Designing a minibinder for an Anaerolineaceae diphosphokinase

A phenylalanine on a helix, beside the edge of a beta sheet, marks this site on 2-amino-4-hydroxy-6-hydroxymethyldihydropteridine diphosphokinase from Anaerolineaceae. All structures here are computed, and each binding change reflects a model's assessment of the interface, not a measurement.

Target: MKHNIFLGIGTNLGDRLENLHKALQAIQRFADLKKVSSTYETEPWGYTEQPTFLNQVLAASTMRSPFEVLNSIKSIEGEIGRTPTFRYGPRIIDIDILFYDNILLEDARLILPHPHITERAFVMVPLDEIAPNYIHPALQLTIHELIKDMDTSGVKLFPTKSVEEDA

Starting binder (79 residues): NKDNEIRVVRILVNGLVEIELETPPSEFEKMLKEIIESTKEMVKKAKEKLKPNYELLLEVLESILEEFRKEKEEEKKKQ

The predicted pose of the binder on its target:
């Protein structure tokens, strides 16, 4: 059975654009990409000298169940996030399941929709770009309605090369 | 033994089909299997319009059972 999913991708370590490209390529192993947002840049939390975050959101279809999708994205995070050193704790890339069809799921290992979507401008801005009319299955409001009162000032479009570089 | 902790699963499909399961971990697999069997019957019996909702619910429930069995196998290895 085909399922509609939304995934969020974020990175602030290493070659950030390359990490996003690798993630998109790896996701195609289990899902058909329907829409991919522009790349957005956000400042790291606080006043640190860390690299900025780059974020994308995508819509896709898959034949996989929710936990199969979860296991697939965890495998991809491990694949991309492997470094030659043991000193780094955080992953180079983070991939989140934002929505899976219109289901609400609460389980020990997986909560759907993702519980922090509406608290994170770096998710909501790219999500509003690709799916403004999508109705949040719990809140029963469109993405565009939900973003209306959110402070999105910290999320900026990250310039990339021409359209030919899009998957 | 983790039975003083309640395992919780809640699923709502398209605002129409809902499962709530709150049970000790020792009873979880048994009760989940019973719900799976009831859901299989609803896939057969439901009106054509509702069958996709029960099919999706069934797929999610079976995925949860598989993950629970994996957790049990991992805990056995730690003992």
């Amino acid at each position: 059975m085909k399922h509609n999913i939304f995934l969020g991708i974020g990175t602030n370590l290493g070659d950030r654009l390359e990490n996003l490209h690798k993630a998109l390529q790896a996701i195609q192993r289990f899902a058909d990409l329907k829409k991919v947002s522009s790349t957005y840049e956000t400042e790291p939390w606080g006043y640190t000298e860390q690299p900025t975050f780059l974020n994308q959101v995508l819509a896709a279809s898959t034949m996989r169940s929710p936990f199969e999708v979860l296991n697939s994205i965890k495998s991809i995070e491990g694949e991309i996030g492997r470094t030659p050193t043991f000193r780094y704790g955080p992953r180079i890339i983070d991939i989140d399941i934002l929505f899976y069809d219109n289901i609400l799921l609460e389980d020990a290992r997986l909560i759907l929709p993702h519980p922090h979507i509406t608290e994170r401008a770096f998710v909501m801005v790219p999500l509003d770009e690709i799916a403004p009319n999508y109705i949040h299955p719990a809140l029963q409001l469109t993405i565009h309605e939900l973003i209306k009162d959110m402070d999105t000032s910290g999320v900026k479009l990250f310039p990339t090369k021409s359209v030919e570089e899009d998957a | 033994n983790k039975d003083n902790e309640i395992r919780v699963v809640r699923i709502l499909v398209n605002g129409l089909v809902e499962i709530e399961l709150e049970t000790p971990p020792s009873e979880f697999e048994k009760m989940l299997k019973e719900i799976i069997e009831s859901t299989k019957e609803m896939v057969k019996k439901a009106k054509e319009k509702l069958k996709p909702n029960y099919e999706l619910l069934l797929e999610v429930l079976e995925s949860i059972l598989e993950e629970f069995r994996k957790e049990k196998e991992e805990e056995k290895k730690k003992q």

The binder's first strand pairs with target L104 and E106, while its second helix runs from target M1 to F67 and R109. Each design is made from, and compared with, the best so far, called the working design. All changes are to the binder.

What do V8D in the strand and E55I, L56V and I64Y in the second helix do together?

Result: Predicted affinity is much lower, with no reliable binding pose. Binder E55 originally rests on target M1, L56 on D101 and I103, and I64 on F67. Altered packing or a new charge in the strand could be responsible.

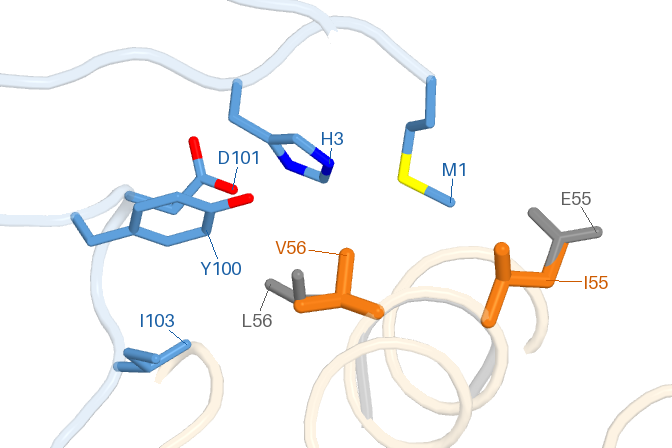
L56V and E55I on the earlier pose near target M1, D101 and I103, with old side chains gray, new ones orange and target residues blue. The close-ups each come from a single predicted structure, whose polar contacts are dashed; the description keeps to bonds found in a majority of the models.

How does a design with R7V, R10W and L56R fare?

Result: The model cannot place it confidently, and predicted affinity is far lower. The original strand arginines, R7 and R10, form salt bridges with target D107 and E106. Neither replacement can, and L56R adds charge beside greasy target I103.

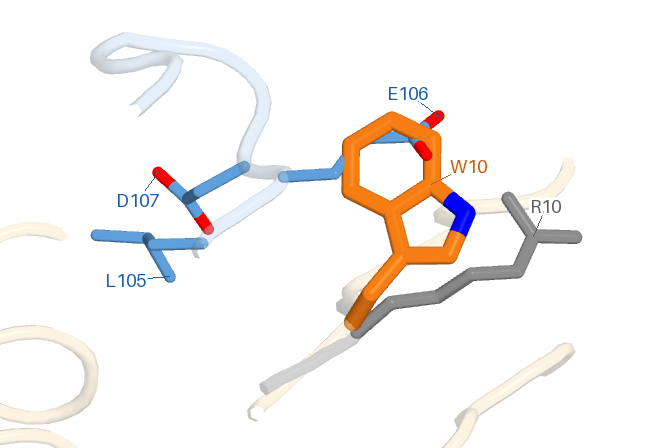
R10W on the earlier pose near target E106.

What follows from R10Q, L12F, L56Q and E59K?

Result: Predicted affinity falls steeply, leaving the pose uncertain. Binder L12 had lain against target L104, and E59 had hydrogen-bonded to target H3. Both strand and helix contacts are altered, so no one change can be blamed.

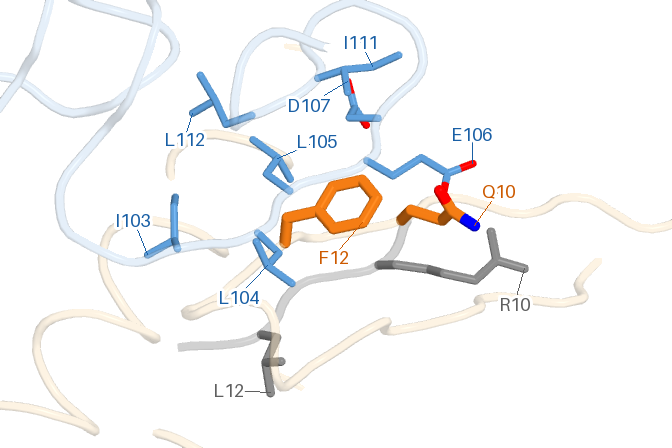
L12F and R10Q on the earlier pose near target L104 and E106.

What about N14S, in the loop after the strand?

Result: Predicted affinity is lower. Serine hydrogen-bonds to target N102, as asparagine does, so the contacts leave the drop unexplained.

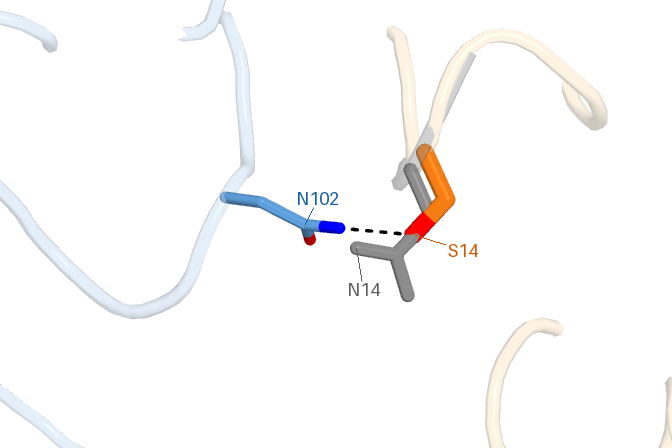
N14S beside target N102.

How do E55R, E59R and E71V affect the second helix's binding?

Result: Predicted affinity is much lower, and no dependable pose emerges. The original glutamates meet target M1 and H3 and graze R109. Making the helix more positive may suit this surface poorly.

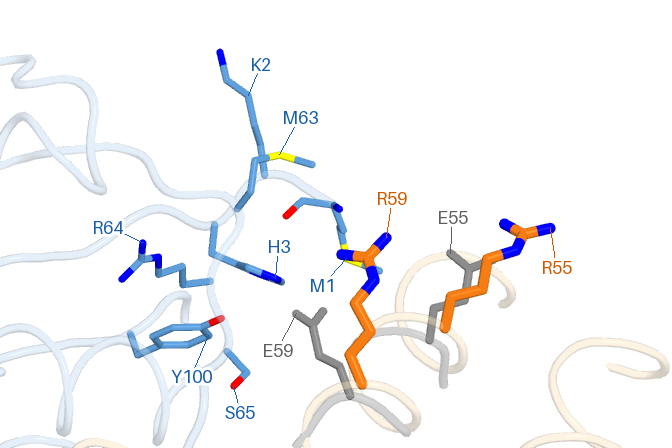
E59R and E55R on the earlier pose near target M1 and H3.

What does R10M do in the strand?

Result: It lowers predicted affinity. The backbone hydrogen bond to target E106 survives, but the salt bridge and side-chain packing disappear. Arginine seems to contribute something that strand pairing alone cannot.

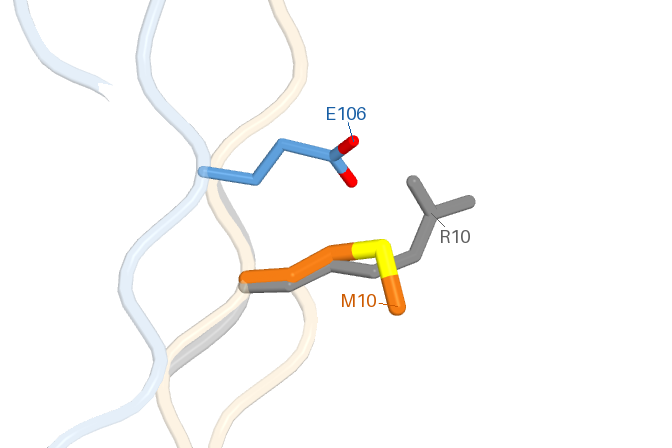
R10M beside target E106.

What happens with E67K in the second helix?

Result: Predicted affinity drops sharply, without a trustworthy pose. Binder E67 leans on target F67, hydrogen-bonds to N71 and forms a salt bridge with R109. Lysine would bring a positive charge to that arginine, making repulsion a likely cause.

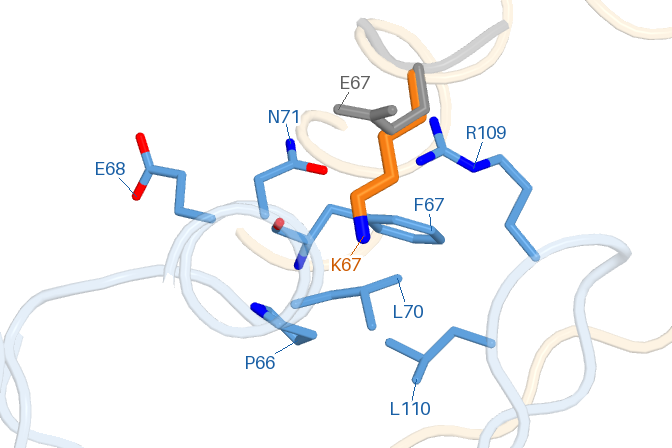
E67K on the earlier pose near target F67, N71 and R109.

How do three leucines, R7L, V13L and V60L, fare?

Result: Predicted affinity is far lower, and the pose is unresolved. R7L removes the charge that pairs with target D107. Binder V13 skims target I103 and V60 fits against P66 and L105, so larger side chains may crowd these spots.

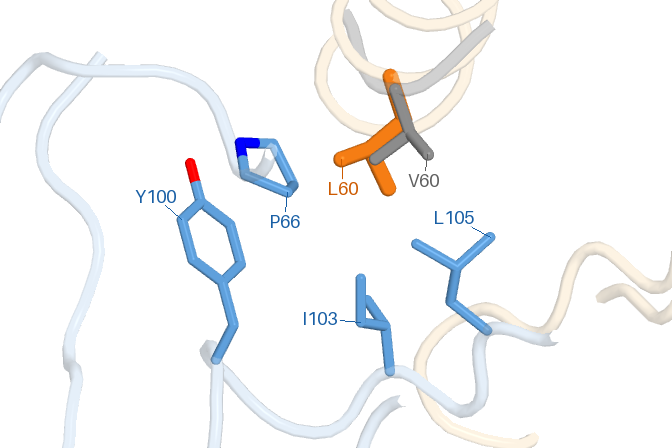
V60L on the earlier pose near target P66 and L105.

What comes of F28L in the first helix with E67A and K76R in the second?

Result: Predicted affinity is higher, and this becomes the working design. Binder A67 gives up the glutamate's links to target N71 and R109, but still touches F67 and hydrogen-bonds to R109 through backbone. Binder V60 gains target I103, I11 loses L105, and R7 sits near the like-charged R109.

The salt bridge at binder position 67 is evidently dispensable, which supports repulsion as lysine's problem. Binder positions 28 and 76 make no lasting target contact, yet may share the credit.

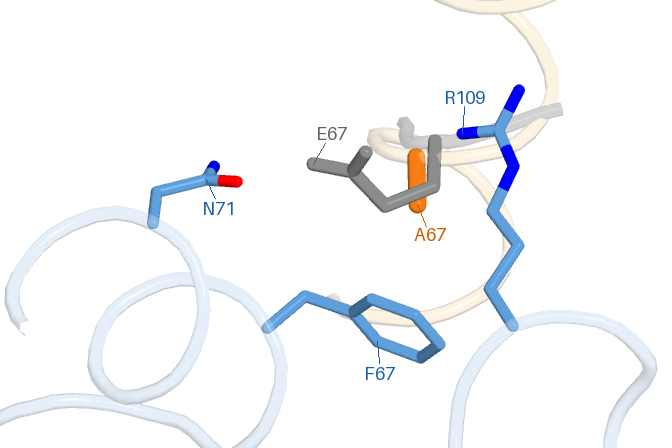
E67A near target F67, N71 and R109.

What does I64V do in the second helix?

Result: It raises predicted affinity and is carried forward. Valine still packs against target F67, and binder I11 regains target L105. The smaller side chain may let strand and helix settle together more closely.

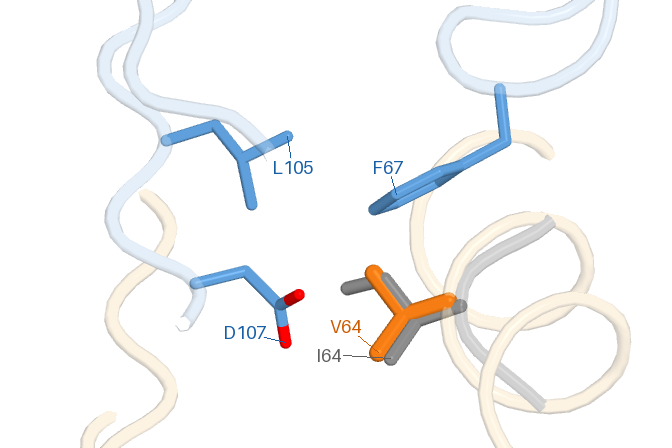
I64V near target F67 and L105.

What is the effect of R7G, V9K, N14H and L56G?

Result: Predicted affinity is much lower, with no credible pose. Binder V9 and N14 only brush the target beforehand, whereas R7 rests on target A108 and L56 on D101 and I103. Glycines remove that packing and may loosen both strand and helix.

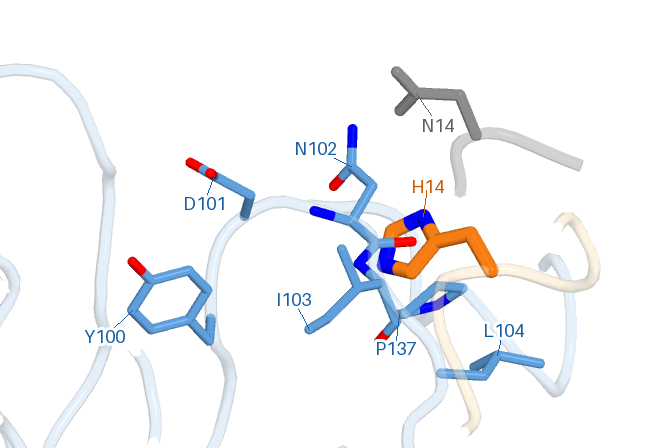
N14H on the earlier pose near target N102.

How does F68H, in the second helix, fare alone?

Result: Predicted affinity plunges, and the pose becomes uncertain. Binder F68 has no persistent target contact, so the interface offers no explanation. It may support the binder's own fold.

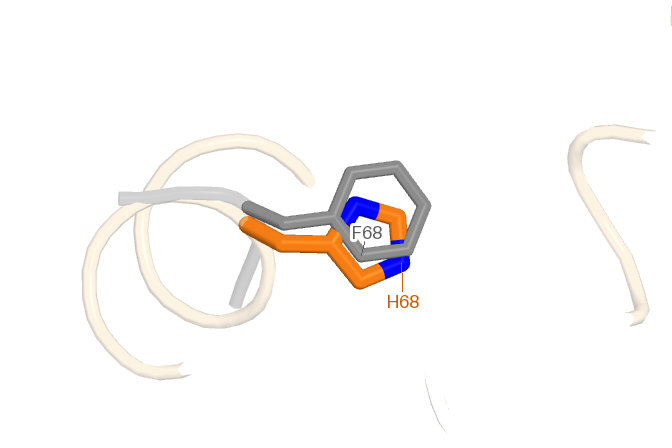
F68H on the earlier pose, with no target residue close enough to draw.

What about V8H, I11Y and K70L?

Result: Predicted affinity is far lower, and the model finds no firm placement. Binder V8 and K70 hardly reach the target, but I11 nestles against target L105. Bulky rings in the strand may disturb that fit.

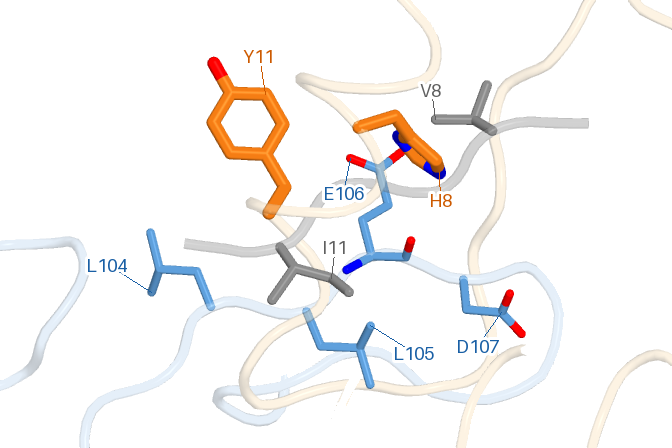
I11Y and V8H on the earlier pose near target L105 and D107.

What does L12T do in the strand?

Result: Predicted affinity is essentially unchanged, and the working design keeps leucine. Threonine, which suits strands, preserves both the backbone hydrogen bond and the packing with target L104.

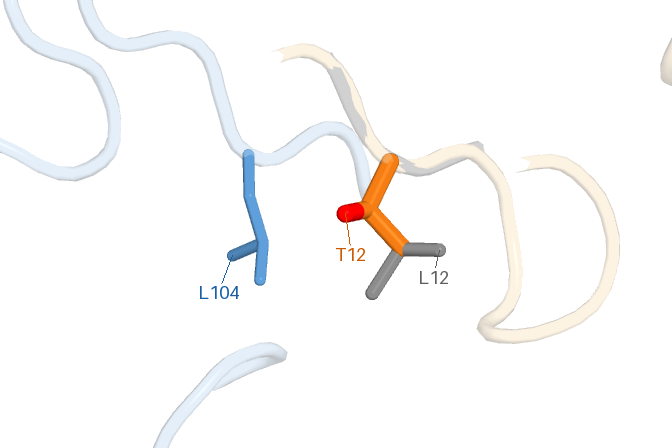
L12T beside target L104.

What if L12T comes with F68H, K70I and K72M in the second helix?

Result: Predicted affinity is higher, and all four changes are kept. Binder T12 holds target L104 as before, H68 grazes R109, and A67 now packs against R109. Binder I70 and M72 have no regular target contact. Since L12T alone is neutral and F68H alone is very costly, the result appears to depend on the combination, perhaps through the helix's own packing.

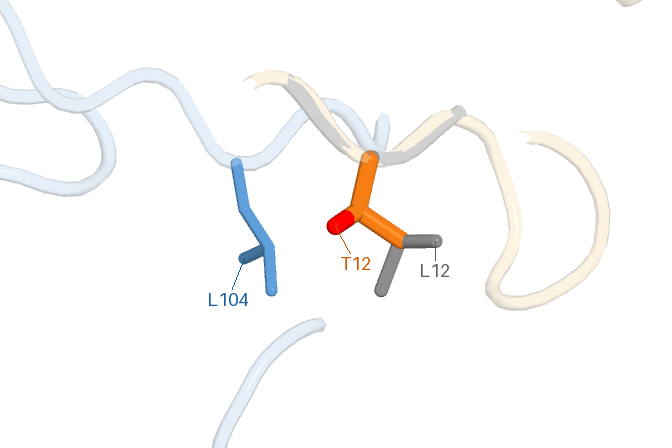
L12T beside target L104.

What follows from P25F in the first helix?

Result: Predicted affinity is higher, so the change joins the working design. Neither residue keeps contact with the target, and any benefit is presumably indirect, through the binder's shape.

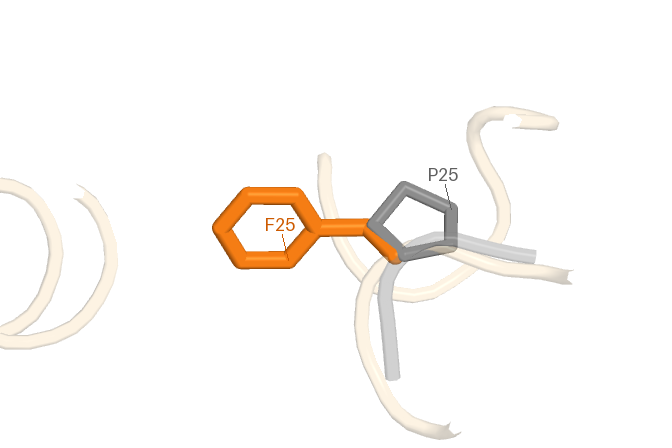
P25F, with no target residue close enough to draw.

How do V8T, N14T and A67S fare together?

Result: Predicted affinity is lower. Binder T8 no longer brushes target A108, while T14 packs against N102 and hydrogen-bonds to its backbone. Binder S67 retains F67 and the backbone bond to target R109 but loses the packing on R109. That loss may matter, though it is not tested alone.

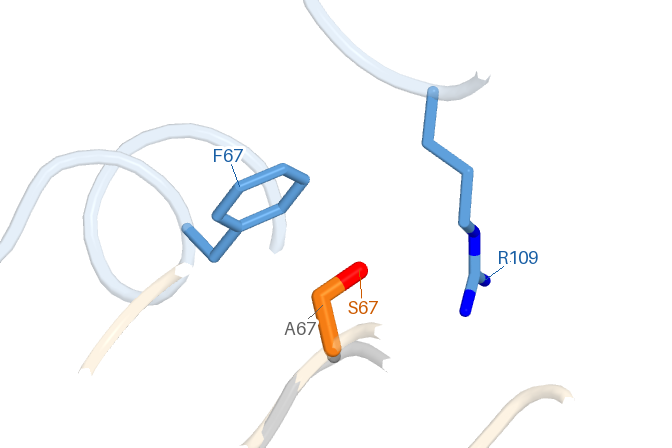
A67S near target F67 and R109.

The best design overall is the one that adds P25F, and it also carries L12T, F28L, I64V, E67A, F68H, K70I, K72M and K76R. Its predicted affinity is far higher than the starting binder's, and its modelled interface is confident.

Final binder: NKDNEIRVVRITVNGLVEIELETPFSELEKMLKEIIESTKEMVKKAKEKLKPNYELLLEVLESVLEAHRIEMEEERKKQ

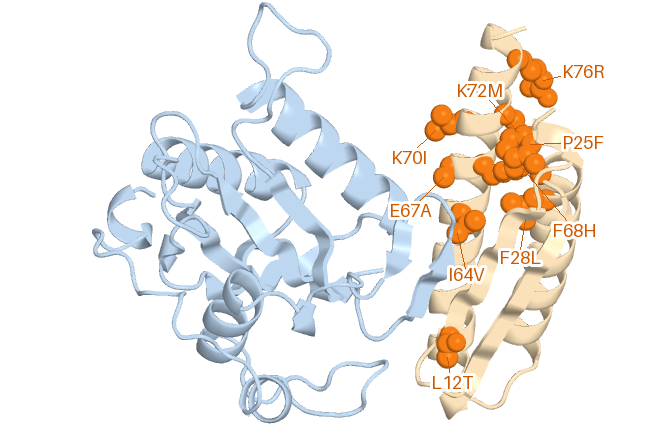
The final complex, with the target pale blue, the binder pale orange and changed side chains as orange spheres.

For this target, the predictions favor a strand paired with target L104 and E106. They favor arginine at binder position 10 to bridge to E106, isoleucine at 11 against L105, leucine or threonine at 12, and asparagine over serine at 14.

Along the second helix, they favor compact side chains around target F67: hydrogen-bonding S63, valine at 64 and alanine at 67. Binder L56 and V60 cover target I103, E55 and E59 meet M1 and H3, and E71 forms a salt bridge with R109. These, S63, and R7 on target A108 are retained without being tested individually.

The predictions argue against lysine at binder position 67 and against losing R10. More tentatively, they disfavor replacing L56, adding bulk to the strand or making the helix more positive near target H3. Positions with little target contact, such as binder 25 and 68, also affect predicted affinity and are best judged in the context of the whole sequence.